Reshaping a nanobody against ETS-domain lacking

The starting design was a 118-residue nanobody that sat against a mostly helical surface of ETS-domain lacking, a protein from Nymphalidae butterflies, using its three CDR loops and part of its framework. All structures and binding outcomes described here were computed, and none was measured.

Target sequence, possibly a single domain of the protein: MPTQARCDRVPPASCDTWGVDLRALQEDDLPLDPRRWSRLEAGRWVSVRGGRPERFPMNGKALCLMTMDMFRAREPEHGLNIYQDFRRRLGKALALQELLEKLSK

Starting nanobody: QVKLEESGGGLVQAGGSLRLSCAASGRTSSIFVMGWFRQTPGKERELVAAIDVGDGDTHYADSVKGRFTISRDNAKSTVYLQMNSLKPEDTAVYYCAAFDRRTFTIYWGPGTQVTVSS

The two are predicted to dock like this:
Amino acid sequence: MPTQARCDRVPPASCDTWGVDLRALQEDDLPLDPRRWSRLEAGRWVSVRGGRPERFPMNGKALCLMTMDMFRAREPEHGLNIYQDFRRRLGKALALQELLEKLSK
Amino acid sequence: QVKLEESGGGLVQAGGSLRLSCAASGRTSSIFVMGWFRQTPGKERELVAAIDVGDGDTHYADSVKGRFTISRDNAKSTVYLQMNSLKPEDTAVYYCAAFDRRTFTIYWGPGTQVTVSS
């Protein structure tokens, strides 16, 4: 179970059904689960990481189908780090999803 | 553990249509995104379309929007790519791909050739 955060803050929509403030788990303004990223949010993420967002005109679900080599081909200098950050965020989101599903049983 | 098999490729005149199918077999319950890539000789694989097999949300490359439609049949573990208004530029090998959350990996099909003659 993640470390608790207060859900009495605005905006309250960041809390799950167990009263956990999911903003305490977020690293930035992007949705915690990269599968929920819009194309614009994915582009912002690429830009912050030093990449060119026009090379990744995809939403987060489409990015799940991108290999390491595809990231590196689009961004030779930054592509590996961008790919690794995507995989890290996705893995965290999937692990959290599994934990929350177990708690709702 | 997951096998992907494409079908429906072939030769078609410009302006024509084709429908590609990608059947997934094996342990498919953890697949949550499937899609189509295409590749021409000397170029990198290009994402064409993707679909979330749970909620049906879709994504399309700009070059195919309005012409191609991705869809799913979850009972058959199959996704389809309906390709309309085909252009010679659509000529490529089309690959099916699937992301499996259990293995945290992407599975690929062997590919199917689509050739659009002018």
């Amino acid at each position: 179970m993640p470390t608790q955060a207060r859900c009495d803050r605005v905006p309250p929509a960041s809390c799950d059904t167990w009263g956990v403030d999911l903003r305490a788990l977020q690293e930035d303004d992007l949705p915690l689960d990269p599968r929920r990223w819009s194309r614009l949010e994915a582009g912002r993420w690429v830009s912050v990481r030093g990449g060119r967002p026009e090379r990744f005109p995809m939403n987060g679900k489409a990015l799940c189908l991108m290999t390491m080599d595809m990231f590196r081909a689009r961004e030779p200098e930054h592509g590996l780090n961008i790919y690794q950050d995507f995989r890290r965020r996705l893995g965290k989101a999937l692990a959290l999803q599994e934990l929350l599903e177990k708690l709702s049983k | 553990q997951v096998k992907l098999e494409e079908s429906g490729g072939g030769l078609v005149q410009a302006g024509g249509s084709l429908r590609l199918s990608c059947a997934a077999s094996g342990r498919t319950s953890s697949i949550f995104v499937m899609g189509w890539f295409r590749q021409t000789p000397g170029k990198e694989r290009e994402l064409v379309a993707a679909i979330d097999v749970g909620d049906g949300d879709t994504h399309y490359a700009d070059s195919v929007k309005g012409r191609f439609t991705i869809s799913r049949d979850n009972a058959k573990s199959t996704v389809y790519l309906q390709m309309n208004s085909l252009k010679p530029e659509d000529t490529a090998v089309y690959y099916c791909a699937a992301f499996d959350r259990r293995t945290f990996t992407i599975y690929w099909g062997p590919g199917t050739q689509v050739t659009v003659s002018s």

Numbering runs sequentially along each chain and follows no antibody scheme. The binder's Val33, Phe37 and Ile106 gathered around target Leu65, while Asp52, Asp55 and Asp57 in CDR2 formed salt bridges with target Lys61. In CDR3, Phe99 met target Leu90, Arg101 met target Leu94, and Phe104 touched both. Framework residues Phe37, Arg45 and Trp108 covered target Met70. Each step made replacements in the parent, meaning the best binder so far.

The first step combined V33A and I106V. Val33 had rested on target Lys61 and Leu65, and Ile106 on target Leu65 and Thr67. Predicted binding was much weaker, and no reliable pose emerged. Trimming both side chains may have left Leu65 poorly covered.

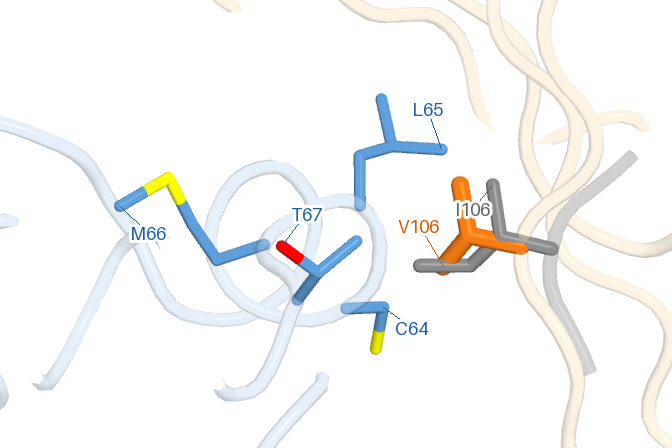
I106V is shown beside target Leu65 and Thr67, with the old side chain gray, the new one orange and target residues blue. Throughout, dashed lines are the polar contacts of just the one model drawn; a bond that most other predictions lack is treated as absent in the text.

Next came F32P, D55S and D57N. Phe32 had touched target Arg35 and Cys64, and both aspartates had paired with target Lys61. The set was predicted to impair binding. The nanobody adopted a different pose, with Ser55 and Asn57 hydrogen-bonded to the backbone of target Leu103 and Pro32 lacking a lasting contact. Losing the charges may have helped release the original site.

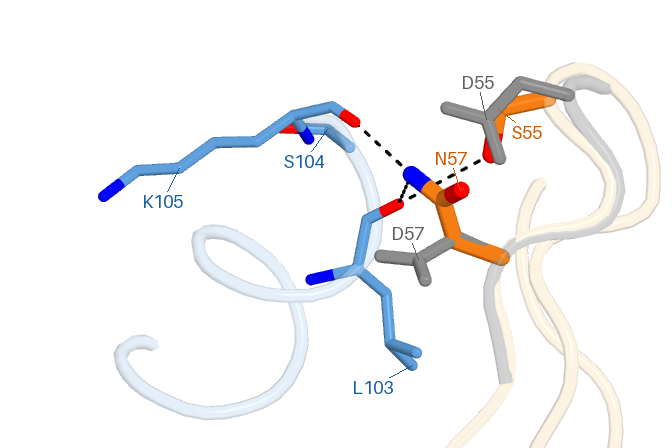
D57N and D55S appear near target Leu103 and Lys105, with the old binder overlaid on the new pose.

D55V and D57Y exchanged the same partners of target Lys61 for a branched side chain and an aromatic one. This was expected to reduce affinity greatly. The binder could not be placed with confidence, plausibly because neither newcomer could balance the lysine's charge.

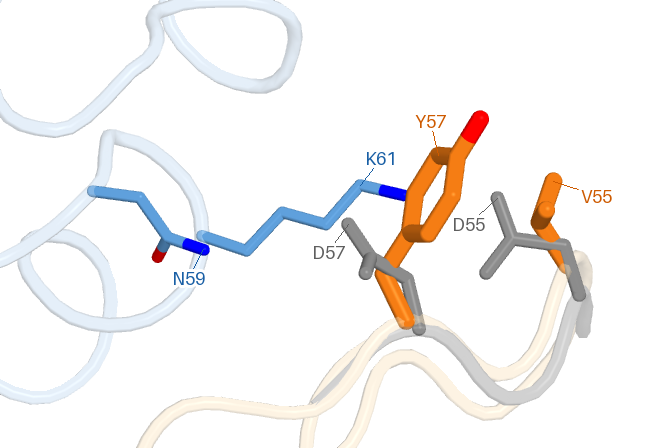
D57Y and D55V are overlaid on the parent's pose beside target Asn59 and Lys61.

The following step paired D52I with T58A. Asp52 had lain against target Lys61 in a salt bridge, whereas Thr58 only grazed target Asn59. Predicted binding weakened sharply, leaving no dependable pose. The lost charge seemed the likelier cause, although neither replacement was tested alone.

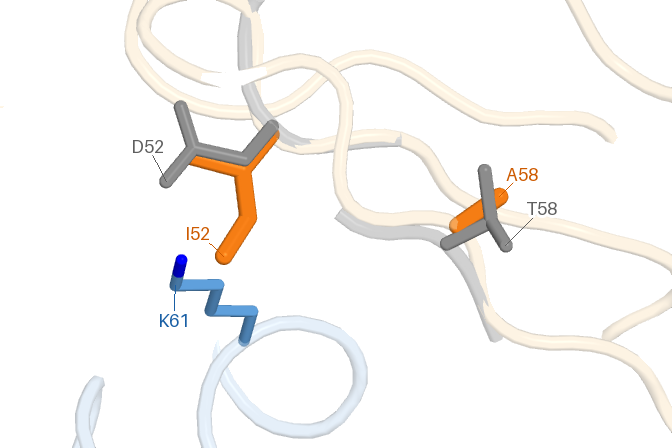
D52I and T58A are overlaid on the parent's pose beside target Lys61.

V33I added one carbon to the CDR1 side chain lying on target Lys61 and Leu65. It was predicted to improve binding greatly, and the variant became the parent. Ile33 kept the same partners, while the binder's Phe32 and Leu47 left target Cys64 and Ala62, respectively. Isoleucine probably filled the available space more snugly than valine.

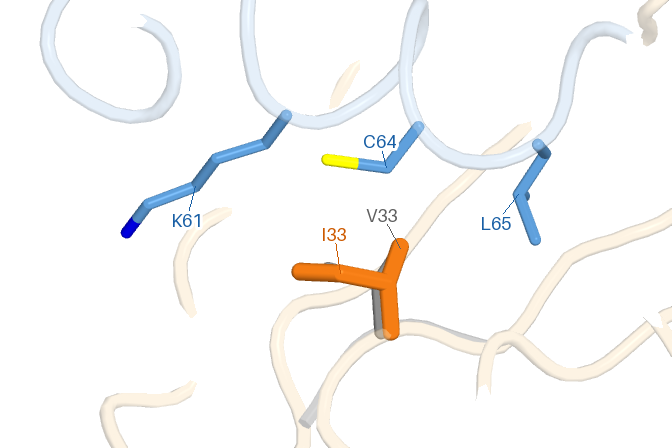
V33I is shown with target Lys61, Cys64 and Leu65.

F32N, F104W and I106F followed. Phe32 now only brushed target Arg35, Phe104 lay along target Arg87, Leu90, Gly91 and Leu94, and Ile106 touched target Leu65, Met66 and Thr67. Predicted binding was far weaker, with no trustworthy pose. The enlarged CDR3 side chains may have crowded the interface.

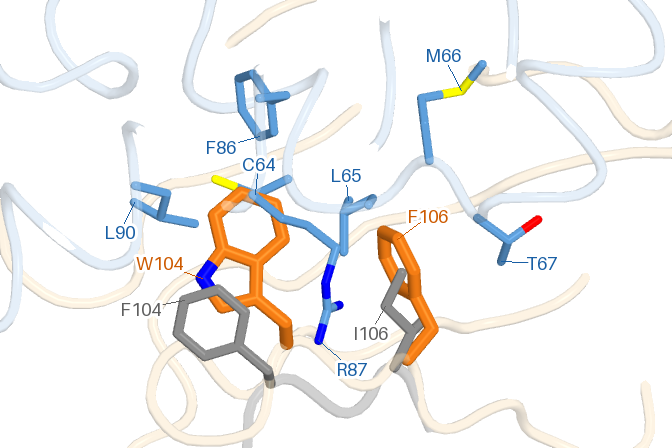
F104W and I106F are overlaid on the parent's pose near target Leu65, Thr67, Arg87 and Leu90.

The next step made D57G, F104L and I106S, changing an aspartate paired with target Lys61 and the same two CDR3 packing residues. These replacements were expected to enhance affinity, and all were carried forward. Gly57 made no persistent contact. Leu104 touched target Leu90 and preserved a backbone hydrogen bond to target Arg87, while Ser106 gained a hydrogen bond to the backbone of target Leu65. A small hydroxyl side chain may have suited that exposed backbone, though the credit could not be divided. The salt bridge from position 57 was evidently dispensable here.

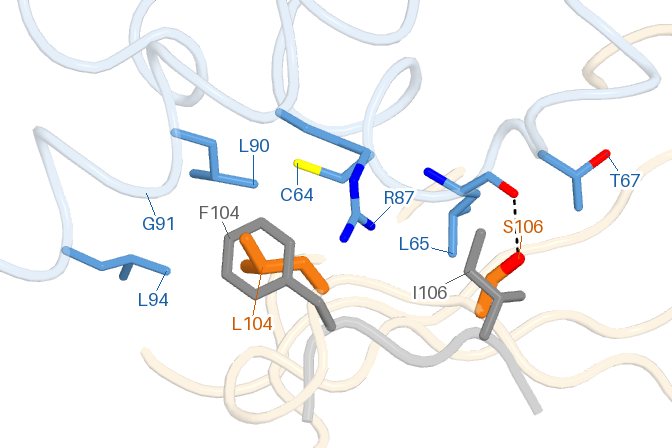
F104L and I106S are shown with target Leu65, Arg87, Leu90 and Leu94.

I33M and F99I were then combined. Ile33 had contacted target Lys61, Cys64 and Leu65, and Phe99 target Cys64 and Leu90. Predicted binding was essentially unchanged, so the parent stayed. Met33 additionally reached target Arg35, Ile99 turned to Leu65, and the binder's Phe32 picked up target Cys64, Leu90 and Leu94. Losses elsewhere, including the Ser106 hydrogen bond, may have offset these gains.

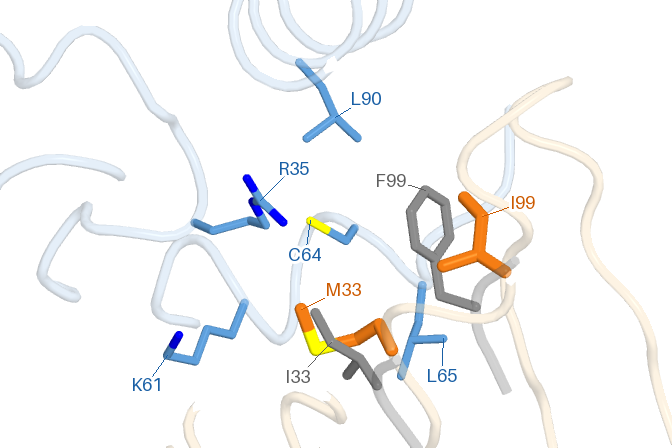
I33M and F99I appear among target Arg35, Lys61, Cys64, Leu65 and Leu90.

S106T alone added a methyl group to the serine bonded to the backbone of target Leu65. Expected affinity remained about the same, and the replacement was set aside. Thr106 made the same hydrogen bond, suggesting that either hydroxyl side chain could serve.

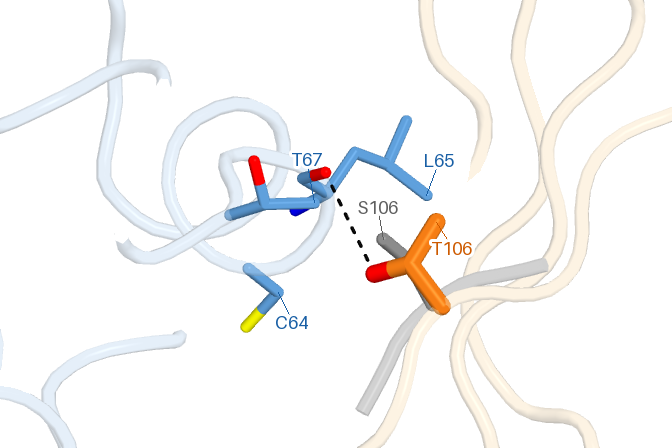
S106T is shown beside target Cys64, Leu65 and Thr67.

Another step joined T28I to the reversions I33V and S106I. Thr28 had no regular partner, whereas Ile33 and Ser106 both met target Leu65. The combination was predicted to impair binding severely. The pose shifted, none of the three new residues held a contact, and framework Glu44 lost salt bridges to target Arg55 and Arg74. Given the earlier effect of V33I, its reversal probably contributed.

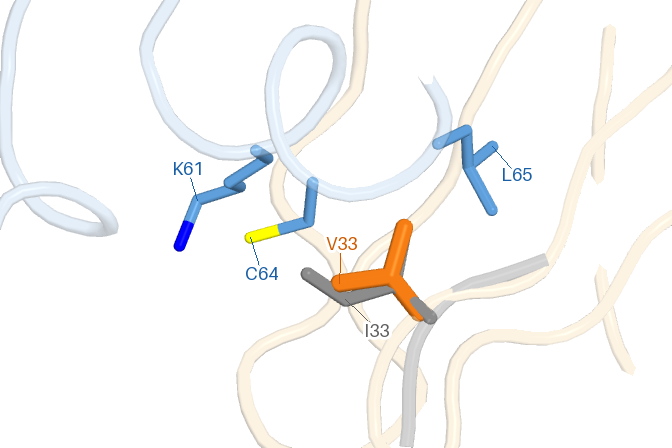
I33V is shown with target Lys61, Cys64 and Leu65.

I33L with S106T again altered the packing on target Lys61, Cys64 and Leu65 and the hydroxyl bonded to Leu65. A large reduction in affinity was expected. Leu33 still touched Lys61 and Leu65, and Thr106 kept the hydrogen bond, but the binder's Leu47 and Ala50 lost target Ala62. Since S106T alone had been neutral, leucine was the likely cause, perhaps because its shape fitted this spot less well than that of its isomer.

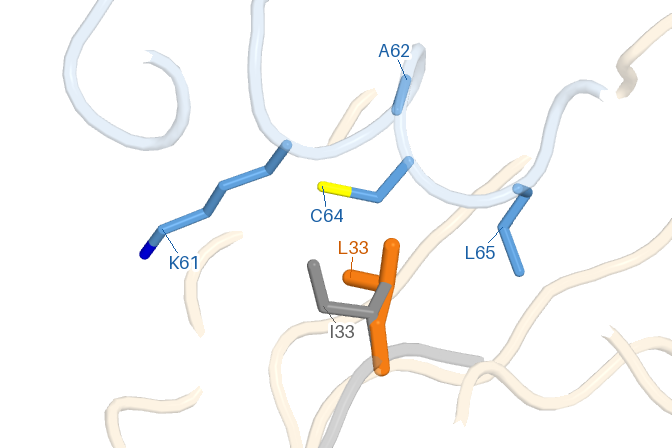
I33L is shown with target Lys61, Ala62, Cys64 and Leu65.

A98S placed a hydroxyl on a CDR3 alanine that scarcely reached target Leu65. Predicted binding became much weaker. The pose shifted, although Ser98 remained just as marginal a contact. Its target contacts did not explain the loss.

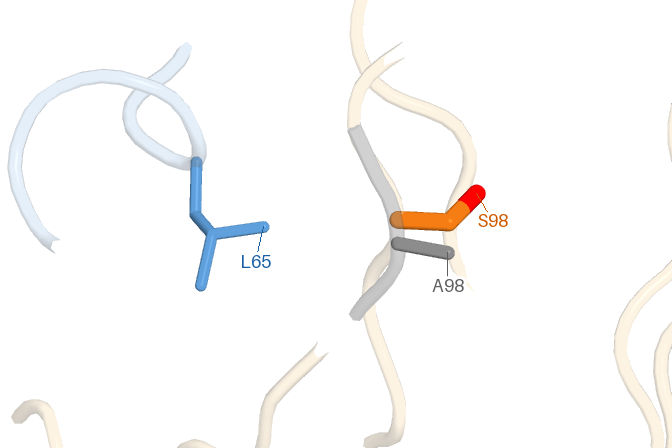
A98S is shown beside target Leu65.

F32L was then paired with S106T. Phe32 had leaned on target Arg35, and Ser106 had bonded to the backbone of target Leu65. Predicted binding was stronger, and both replacements entered the parent. Leu32 now met target Leu94, Thr106 kept the hydrogen bond, and the binder's Leu104 lost target Leu90. The binder's Thr58 and His59 gained hydrogen bonds to target Asn59 and Pro57, respectively, but those had also appeared with the neutral S106T. The advantage therefore probably came from Leu32 finding a nonpolar partner.

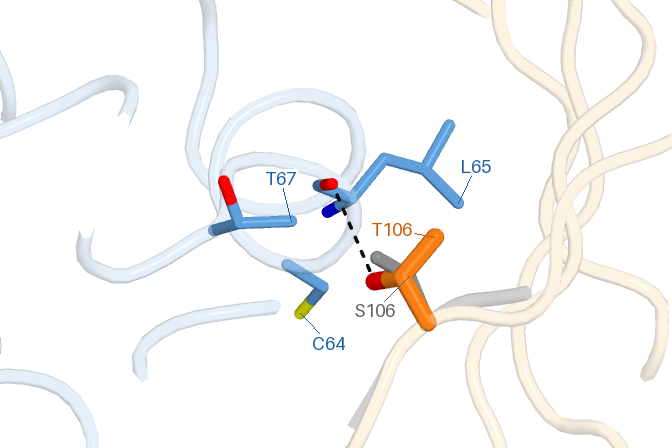
S106T appears with target Cys64, Leu65 and Thr67.

R101Q and T103E made CDR3 more negative. Arg101 had rested on target Leu94, and Thr103 had skimmed target Arg87. The pair was predicted to leave binding much as it was, and was not kept. Gln101 still touched Leu94, and Glu103 hardly engaged Arg87, suggesting that charge mattered little at this edge.

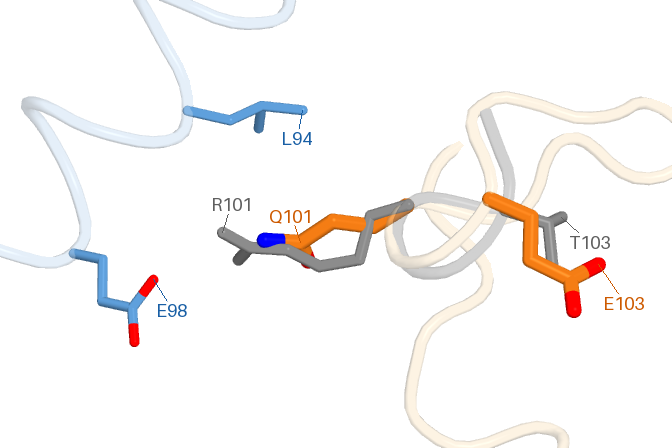
R101Q and T103E are shown near target Leu94 and Glu98.

L32I and D52E changed the binder's contacts with target Leu94 and Lys61, respectively. Expected affinity hardly moved, and the parent was retained. Ile32 switched to target Arg35, while the longer Glu52 formed salt bridges with target Arg35 and Arg36 as well as Lys61. The added pairs may have balanced the lost Leu94 contact, or been worth little in competition with water.

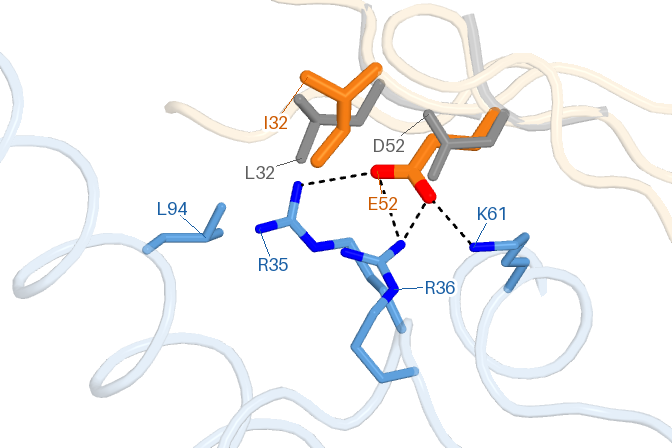
D52E and L32I are shown with target Arg35, Arg36, Lys61 and Leu94.

I33P put a proline where isoleucine had lain against target Lys61, Cys64 and Leu65. It was predicted to impair binding heavily. Pro33 retained those partners, but neighboring Leu32 lost target Leu94. Proline restricts the backbone and lacks an amide hydrogen, so it may have distorted CDR1.

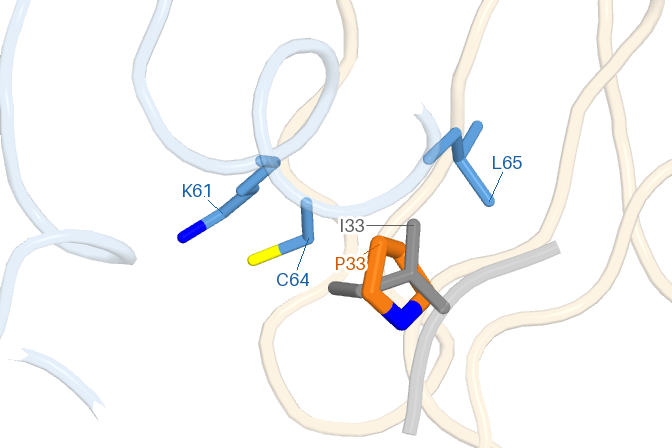
I33P is shown with target Lys61, Cys64 and Leu65.

H59M and T106Q replaced residues hydrogen-bonded to the target backbone at Pro57 and Leu65, respectively. His59 had also touched target Met58, Asn59 and Ala62. Predicted binding was far weaker. In a shifted pose, Met59 met the target's Leu32 and Leu96, and Gln106 its Leu99. The original hydrogen bonds may have helped position the binder, though their effects were not separated.

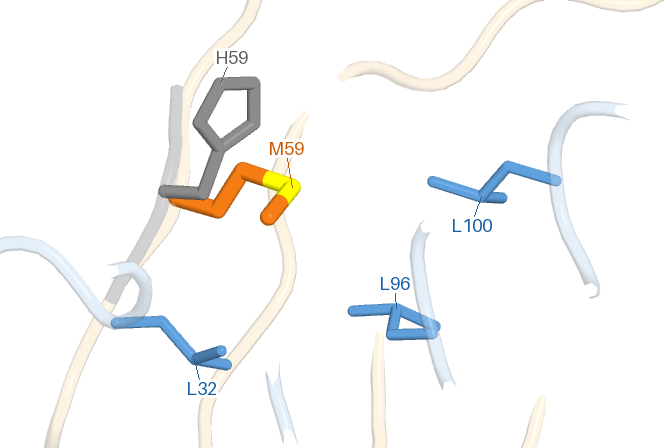
H59M appears near target Leu32, Leu96 and Leu100, with the old binder overlaid on the new pose.

The best design overall carried F32L, V33I, D57G, F104L and I106T. Its interface was modelled with confidence, and its predicted binding was much stronger than that of the starting nanobody.

Final nanobody: QVKLEESGGGLVQAGGSLRLSCAASGRTSSILIMGWFRQTPGKERELVAAIDVGDGGTHYADSVKGRFTISRDNAKSTVYLQMNSLKPEDTAVYYCAAFDRRTLTTYWGPGTQVTVSS

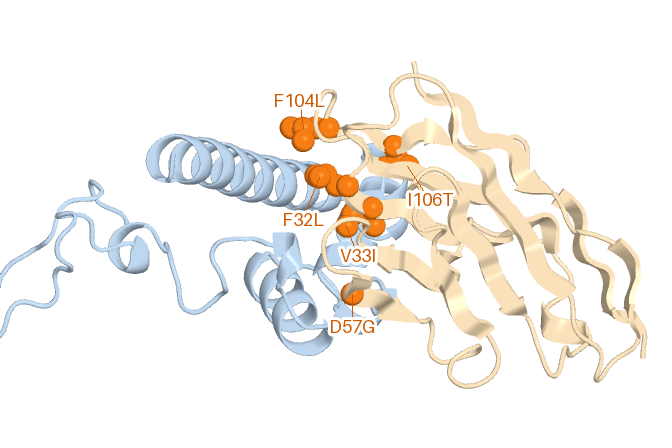
The whole final complex is shown with the target pale blue, the binder pale orange and side chains that differ from the start as orange spheres.

The predictions favored a binder that enclosed target Leu65 with well-fitted nonpolar side chains and offered negative charge to target Lys61. The clearest preference was for isoleucine at binder position 33, although methionine was tolerated alongside F99I. Acidic residues at 52 and 55 served the lysine, while position 57 could be glycine. Leucine was favored at 32, against target Leu94, and sufficed at 104. Serine or threonine at 106 and histidine at 59 bonded to the target backbone, and framework Phe37, Arg45 and Trp108, which were never varied, covered target Met70.

The predictions disfavored leucine or proline at binder position 33 and serine at 98. They also went against combinations that removed the charge at 52 or at both 55 and 57, trimmed 33 and 106 together, put larger aromatic rings at 104 and 106, or gave up the hydrogen bonds from 59 and 106 together.